Side-chain chemistry of a minibinder against human cell adhesion molecule 3

A binder to this site on the Ig-like C2-type domain of human cell adhesion molecule 3 faces a chemically mixed surface. The strands expose leucine and methionine among glutamines, threonines and a glutamate, beside a loop bearing valine and prolines. The problem is to cover nonpolar groups without depriving their polar neighbors of hydrogen bonds. None of these binders has been made or assayed; all structures and binding effects are predictions.

Target sequence: PTAMIRPDPPHPREGQKLLLHCEGRGNPVPQQYLWEKEGSVPPLKMTQESALIFPFLNKSDSGTYGCTATSNMGSYKAYYTLN

Starting 94-residue binder: NIVLDLLKDDPDVLEIVEDKEEGLYWVYYKNGILLINVSEDKKGIYSVAFADYKIDPKTKKGKLVDIRVINDLSEKELKKKIKKAIKRFKKLIN

This is the structural model for those sequences.
Amino acid sequence: PTAMIRPDPPHPREGQKLLLHCEGRGNPVPQQYLWEKEGSVPPLKMTQESALIFPFLNKSDSGTYGCTATSNMGSYKAYYTLN
Amino acid sequence: NIVLDLLKDDPDVLEIVEDKEEGLYWVYYKNGILLINVSEDKKGIYSVAFADYKIDPKTKKGKLVDIRVINDLSEKELKKKIKKAIKRFKKLIN
């Protein structure tokens, strides 16, 4: 199965609300999503929701994000660079 | 609180950060972070997720080593799974 992170809106700009959707093709549906930002420790979030939400996008949010989506059968991982 | 009670006697734990809304615990050790997410899906029936996050002592960079979910646990089974996960994690980071 393949995975991707889909930004909404697709061309994010400072000051906008942004959702990063962790999407994959395959079954079963993931139960847990772990979000990381490259270069940062600890991980940002581990949640049952598939989206990472930025209520008000800031310049400091720039960077490469990864999501790991996990079910009892396995996991998949995708990356997205936010500029 | 099941997770906190199990961890209170662990001398190697440096800090626990709790997100009560999510049922998420960030358990800090010297060279790693164990993430524990507990859900009570039905009365007395639990799911738990673990993420094993290792920290390189020289570079201080972190790496996700493993992530897993276990469903359909009684409280007794949940406690056993958490104890096992802690033991496994401590071996991983030492």

In the starting model, binder L24, L35 and A51 gather around target M46, while binder I33, L35, Y53 and I55 cover the target's V41–P43 loop. Binder L64, I67 and V69 lie across the target strands. Each mutant is built on and compared with the reference, the best design so far, which is initially this sequence.

L64N is predicted to be neutral. The leucine, in binder strand 5, rests on target L34 and T68. Asparagine keeps the L34 contact, gives up T68 and forms a backbone hydrogen bond with target E36. Polar gains may offset the lost packing, and the reference is unchanged.

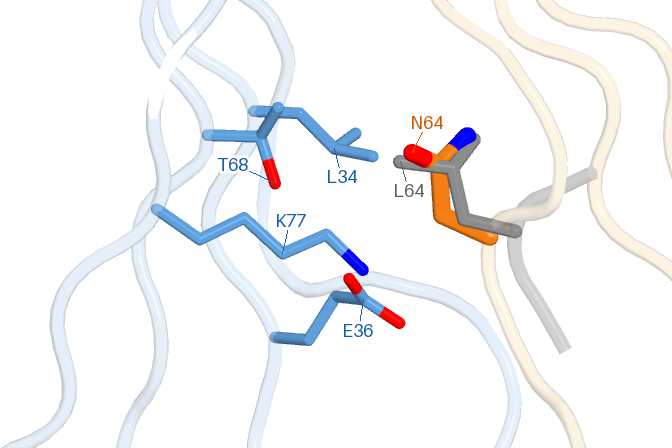
L64N near target L34, E36 and T68, with the old side chain gray, the new one orange and target residues blue. These views use one predicted model apiece and draw its polar contacts as dashes; the discussion ignores those that don't recur across predictions.

E22V+Y53Q+N71D is predicted to be strongly deleterious. In the reference, binder E22, Y53 and N71 hydrogen-bond to target T47, E36 and Q31, respectively, and the tyrosine also covers target V41 and P43. The mutant cannot be placed reliably on the target. Losing the ring is a plausible cause, but the mutations cannot be separated.

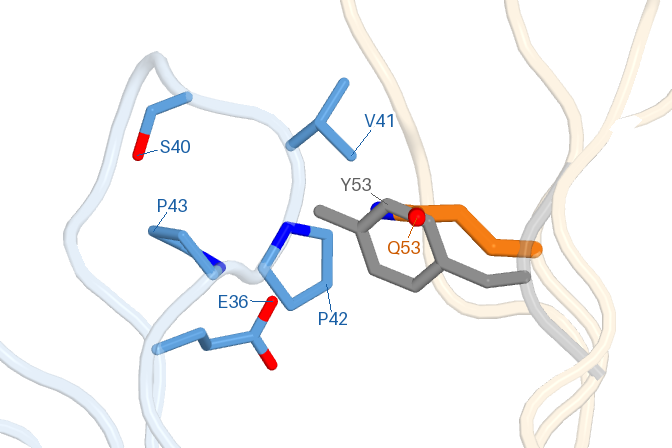
Y53Q beside target E36 and the S40–P43 loop.

With I33G+I36V+A51F, predicted binding is much weaker. Binder I33 originally meets target P42, A51 lies against target M46, and I36 only grazes that methionine. No dependable complex emerges for the mutant. Glycine removes a packing side chain and may loosen strand 3, while phenylalanine may be too bulky for the alanine's space.

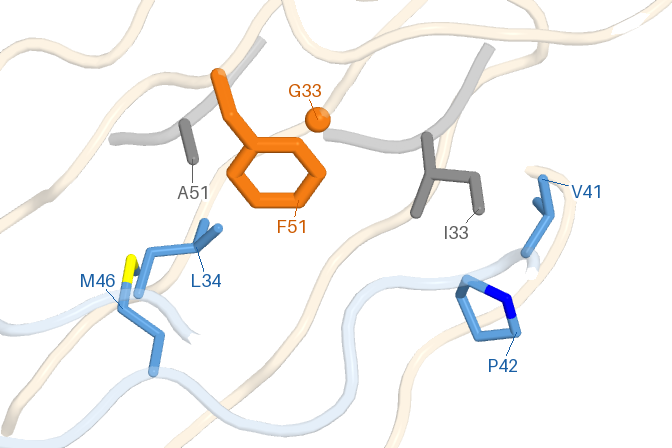
A51F and I33G overlaid on the reference pose, with target L34, V41, P42 and M46.

S39H+V69E is predicted to be deleterious. In binder strand 3, histidine replaces the serine's hydrogen bond to target Q48 with simple packing. In strand 5, glutamate retains the valine's contact with target Q32 but leaves Q31 and T70. Either loss could contribute.

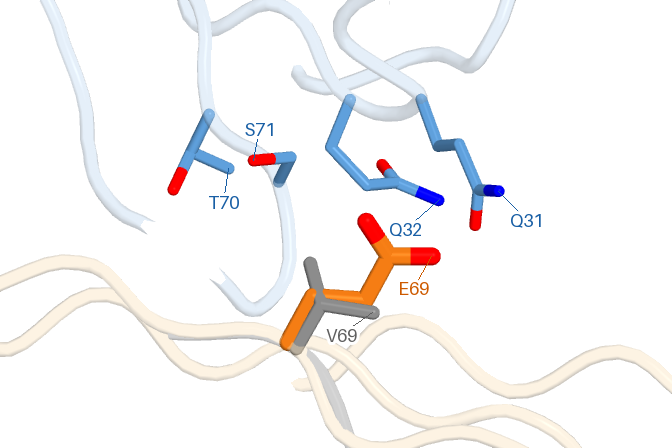
V69E with target Q31, Q32 and T70.

Predicted binding is weaker for L35V. This strand 3 residue still touches target P43 and M46, but other contacts disappear, including that of binder Y53 with target V41. The shorter side chain probably fills the space less well.

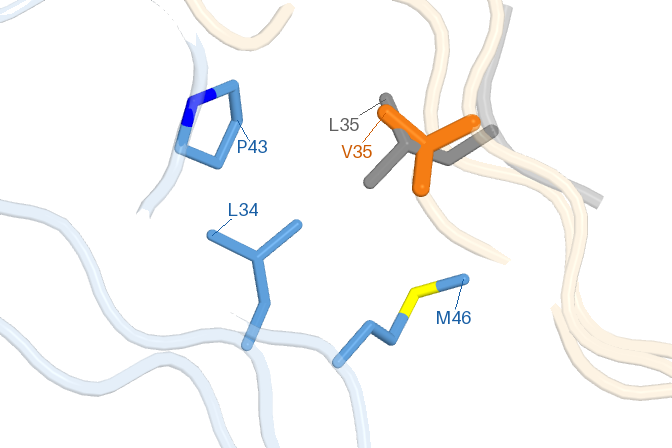
L35V among target L34, P43 and M46.

W26V+A51V+I67K is predicted to be strongly deleterious. In the reference, binder W26 skims target P42–K45, A51 meets target M46, and I67 rests on target L34 and T70. The mutant's binding geometry is unresolved. Placing a charge against leucine may be costly, although either valine could also contribute.

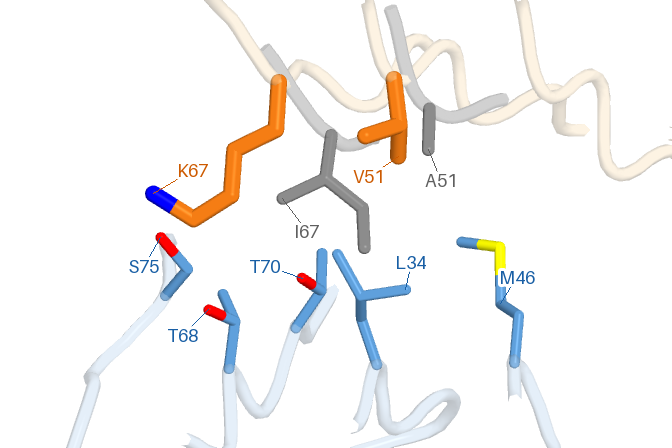
I67K and A51V near target L34, M46, T68 and T70.

V69R is predicted to be beneficial. Valine at this strand 5 position contacts target Q31, Q32 and T70. Arginine leaves T70, lies along Q31, Q32 and Q48, and hydrogen-bonds to Q32 and Q48. Its reach and donor groups appear to suit these glutamines, even though binder S39 loses its own bond to target Q48. This mutant becomes the reference.

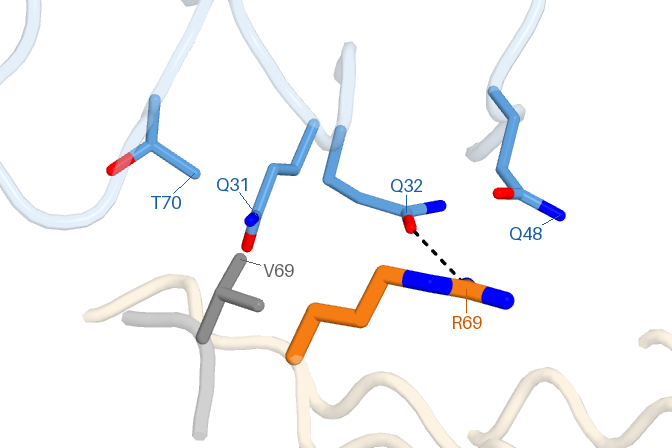
V69R with target Q31, Q32, Q48 and T70.

For L24Q+K42D, predicted binding is weaker. Binder L24, in strand 2, sits against target K45 and M46, whereas glutamine only brushes M46. Binder position 42 has no persistent target contact in either form. Lost nonpolar packing is the simplest explanation, though the charge reversal may matter indirectly.

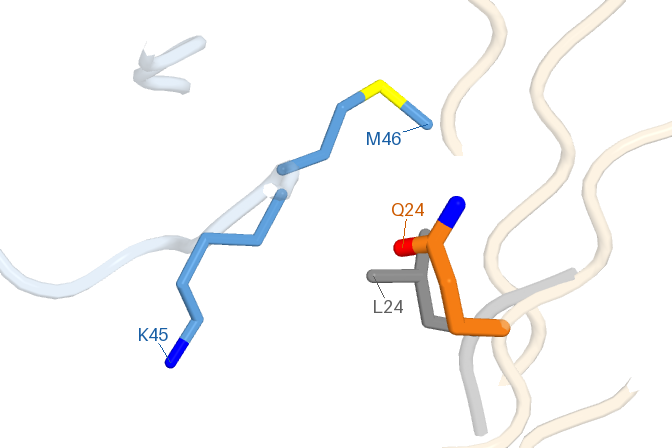
L24Q beside target K45 and M46.

Y53W+I67L gives stronger predicted binding. In the current reference, binder Y53 in strand 4 contacts only target V41 and P43. Tryptophan adds P42 and a hydrogen bond to target E36, consistent with a broad ring that carries an NH donor. Leucine at binder position 67 keeps the isoleucine's contacts and extends to target Y33 and T68. Either may supply the gain, and both are carried forward.

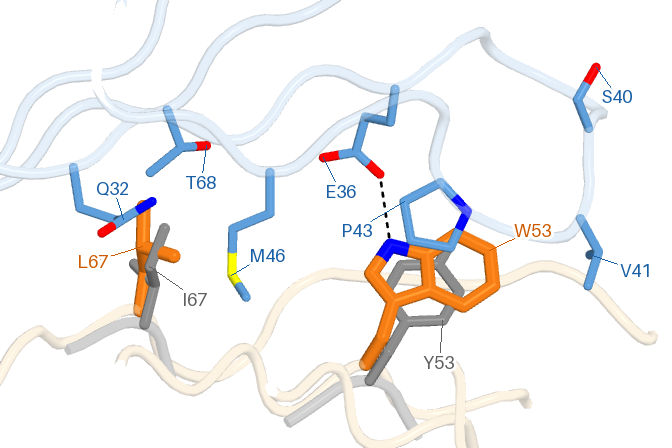
I67L and Y53W with target Q32, E36, V41, P43, M46 and T68.

W26Y+R69V is predicted to be deleterious. Binder W26, in strand 2, now rests on target P42 and P43, which tyrosine fails to engage steadily. Restoring valine removes the arginine's hydrogen bonds to target Q32 and Q48. New bonds from binder N37 and N71 apparently do not make up for these losses.

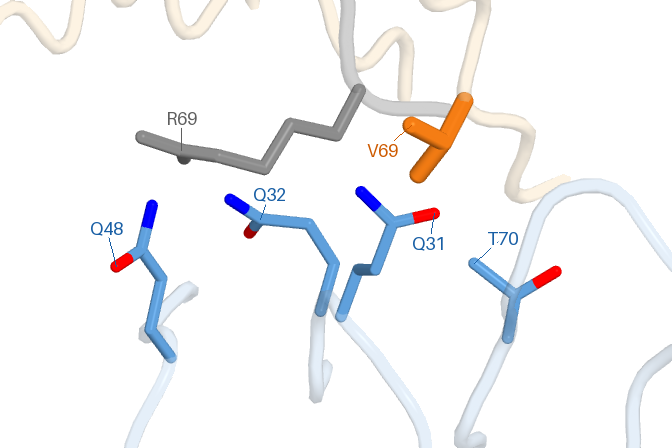
R69V near target Q31, Q32, Q48 and T70.

Predicted binding is much weaker with L24F+L35E+A51P. Both binder leucines normally contact target M46, and L35 also meets target P43. The mutant yields no trustworthy arrangement to inspect. A carboxylate in this nonpolar patch and a proline interrupting strand 4 are both plausible liabilities.

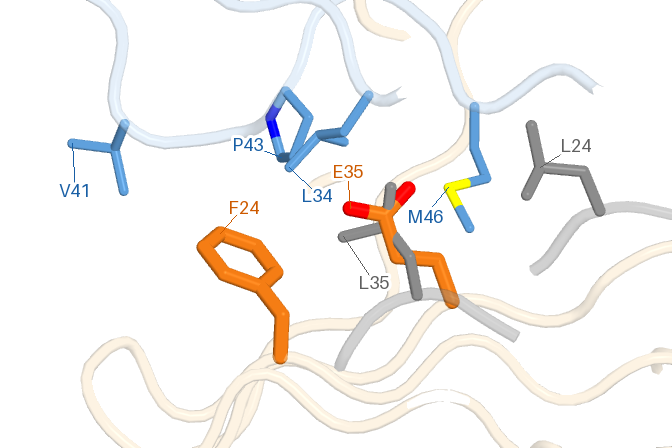
L35E and L24F with target L34, V41, P43 and M46.

L35I+N37Q+V65L is predicted to be beneficial. In binder strand 3, isoleucine preserves packing against target P43 and M46, while the longer amide of Q37 makes a hydrogen bond to target Q32 that N37 lacks in the reference. Binder position 65 has no lasting target contact before or after, and binder N71 regains its bond to target Q31. The added bonds may explain the gain, but no mutation is isolated. All three enter the reference.

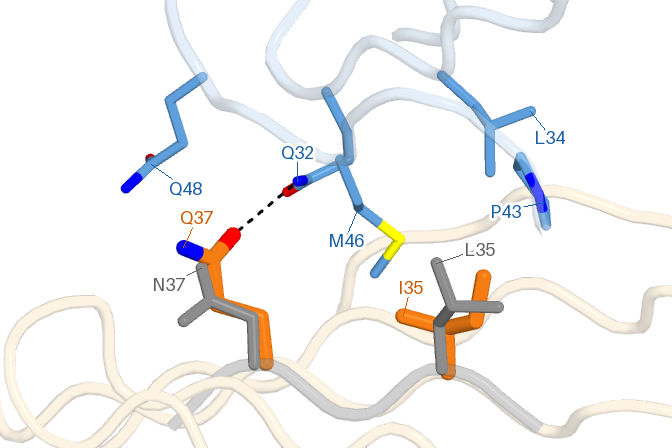
L35I and N37Q near target Q32, P43, M46 and Q48.

W53I is predicted to be strongly deleterious. Isoleucine retains only target P43, losing the tryptophan's contacts with V41 and P42 and its hydrogen bond to E36. This single mutation suggests that hydrophobicity alone is insufficient here, and that ring area, a donor or both are needed.

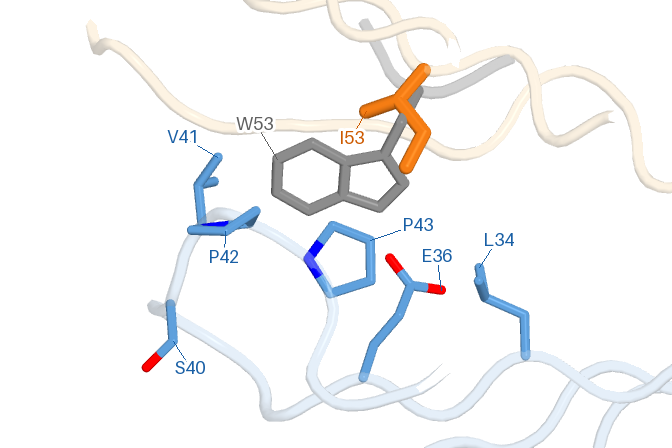
W53I beside target E36, V41, P42 and P43.

With I36L+F50W+R69K, predicted binding is weaker. Binder positions 36 and 50 remain at the fringe of target M46. Lysine keeps the hydrogen bond to target Q32 but loses the arginine's contacts with Q31 and Q48. An amine may bridge these glutamines less well than a guanidinium group, although the other mutations could affect the binder's fold.

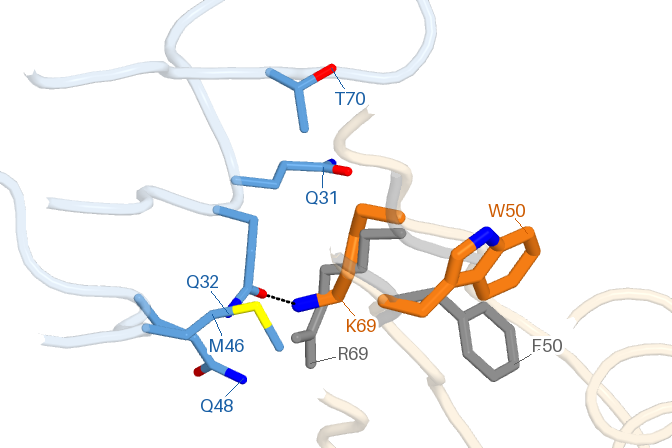
R69K and F50W with target Q31, Q32, M46 and Q48.

L67H is predicted to be strongly deleterious. Histidine touches the same target residues as leucine and adds hydrogen bonding to target T70, so the local contacts do not explain the result. Burying a polar ring beside target L34 may be costly. Binder W53 also loses its bond to target E36 and its hold on V41 and P42, suggesting a disturbance across the interface.

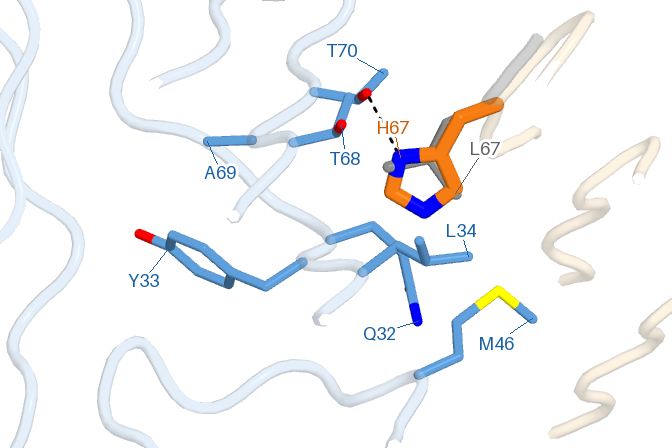
L67H among target Q32, Y33, L34, T68 and T70.

I35M+Q37H gives much weaker predicted binding. Methionine still contacts target P43 and M46, but histidine loses the glutamine's hydrogen bond to target Q32. Binder W26 lets go of target P43, and binder W53 loses target V41 and its bond to E36. Altered strand 3 packing may therefore unsettle the fit against the loop.

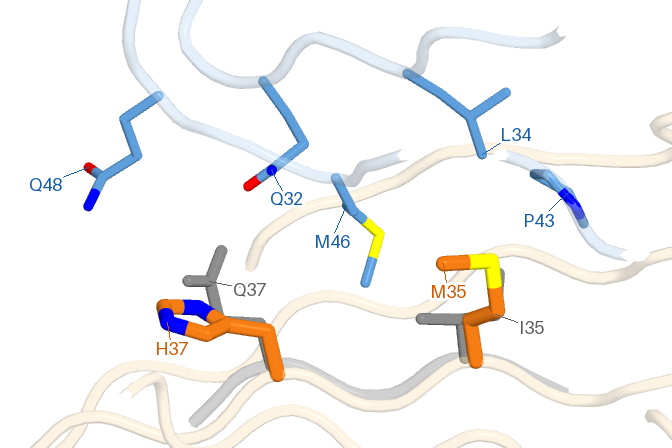
I35M and Q37H near target Q32, P43, M46 and Q48.

The best design overall carries L35I+N37Q+Y53W+V65L+I67L+V69R. Its predicted binding is much stronger than that of the starting binder, and its interface is modelled with confidence.

Final sequence: NIVLDLLKDDPDVLEIVEDKEEGLYWVYYKNGILIIQVSEDKKGIYSVAFADWKIDPKTKKGKLLDLRRINDLSEKELKKKIKKAIKRFKKLIN

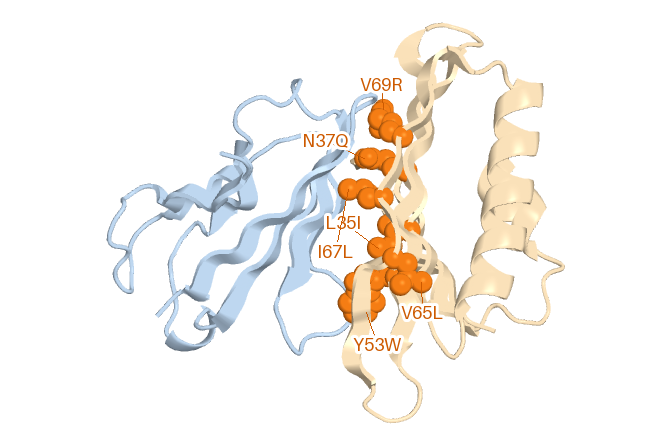
The final complex, with the target pale blue, the binder pale orange and side chains that differ from the start as orange spheres.

The predictions favor a binder that combines nonpolar packing with long hydrogen-bonding side chains. At the target's V41–P43 loop, they favor tryptophan at binder position 53, which also reaches target E36, supported by binder W26 and I33. Around target M46 and L34, they favor leucine at binder positions 24 and 67 and isoleucine or leucine at 35, while position 64 tolerates asparagine. Target Q31, Q32 and Q48 are best matched by binder R69, accompanied by Q37 and N71.

Single mutations argue against valine at binder position 35, isoleucine at 53 and histidine at 67. Combined mutations warn, less specifically, against charges at 35 or 67, bulk or proline at 51, and smaller side chains at 26 or 33.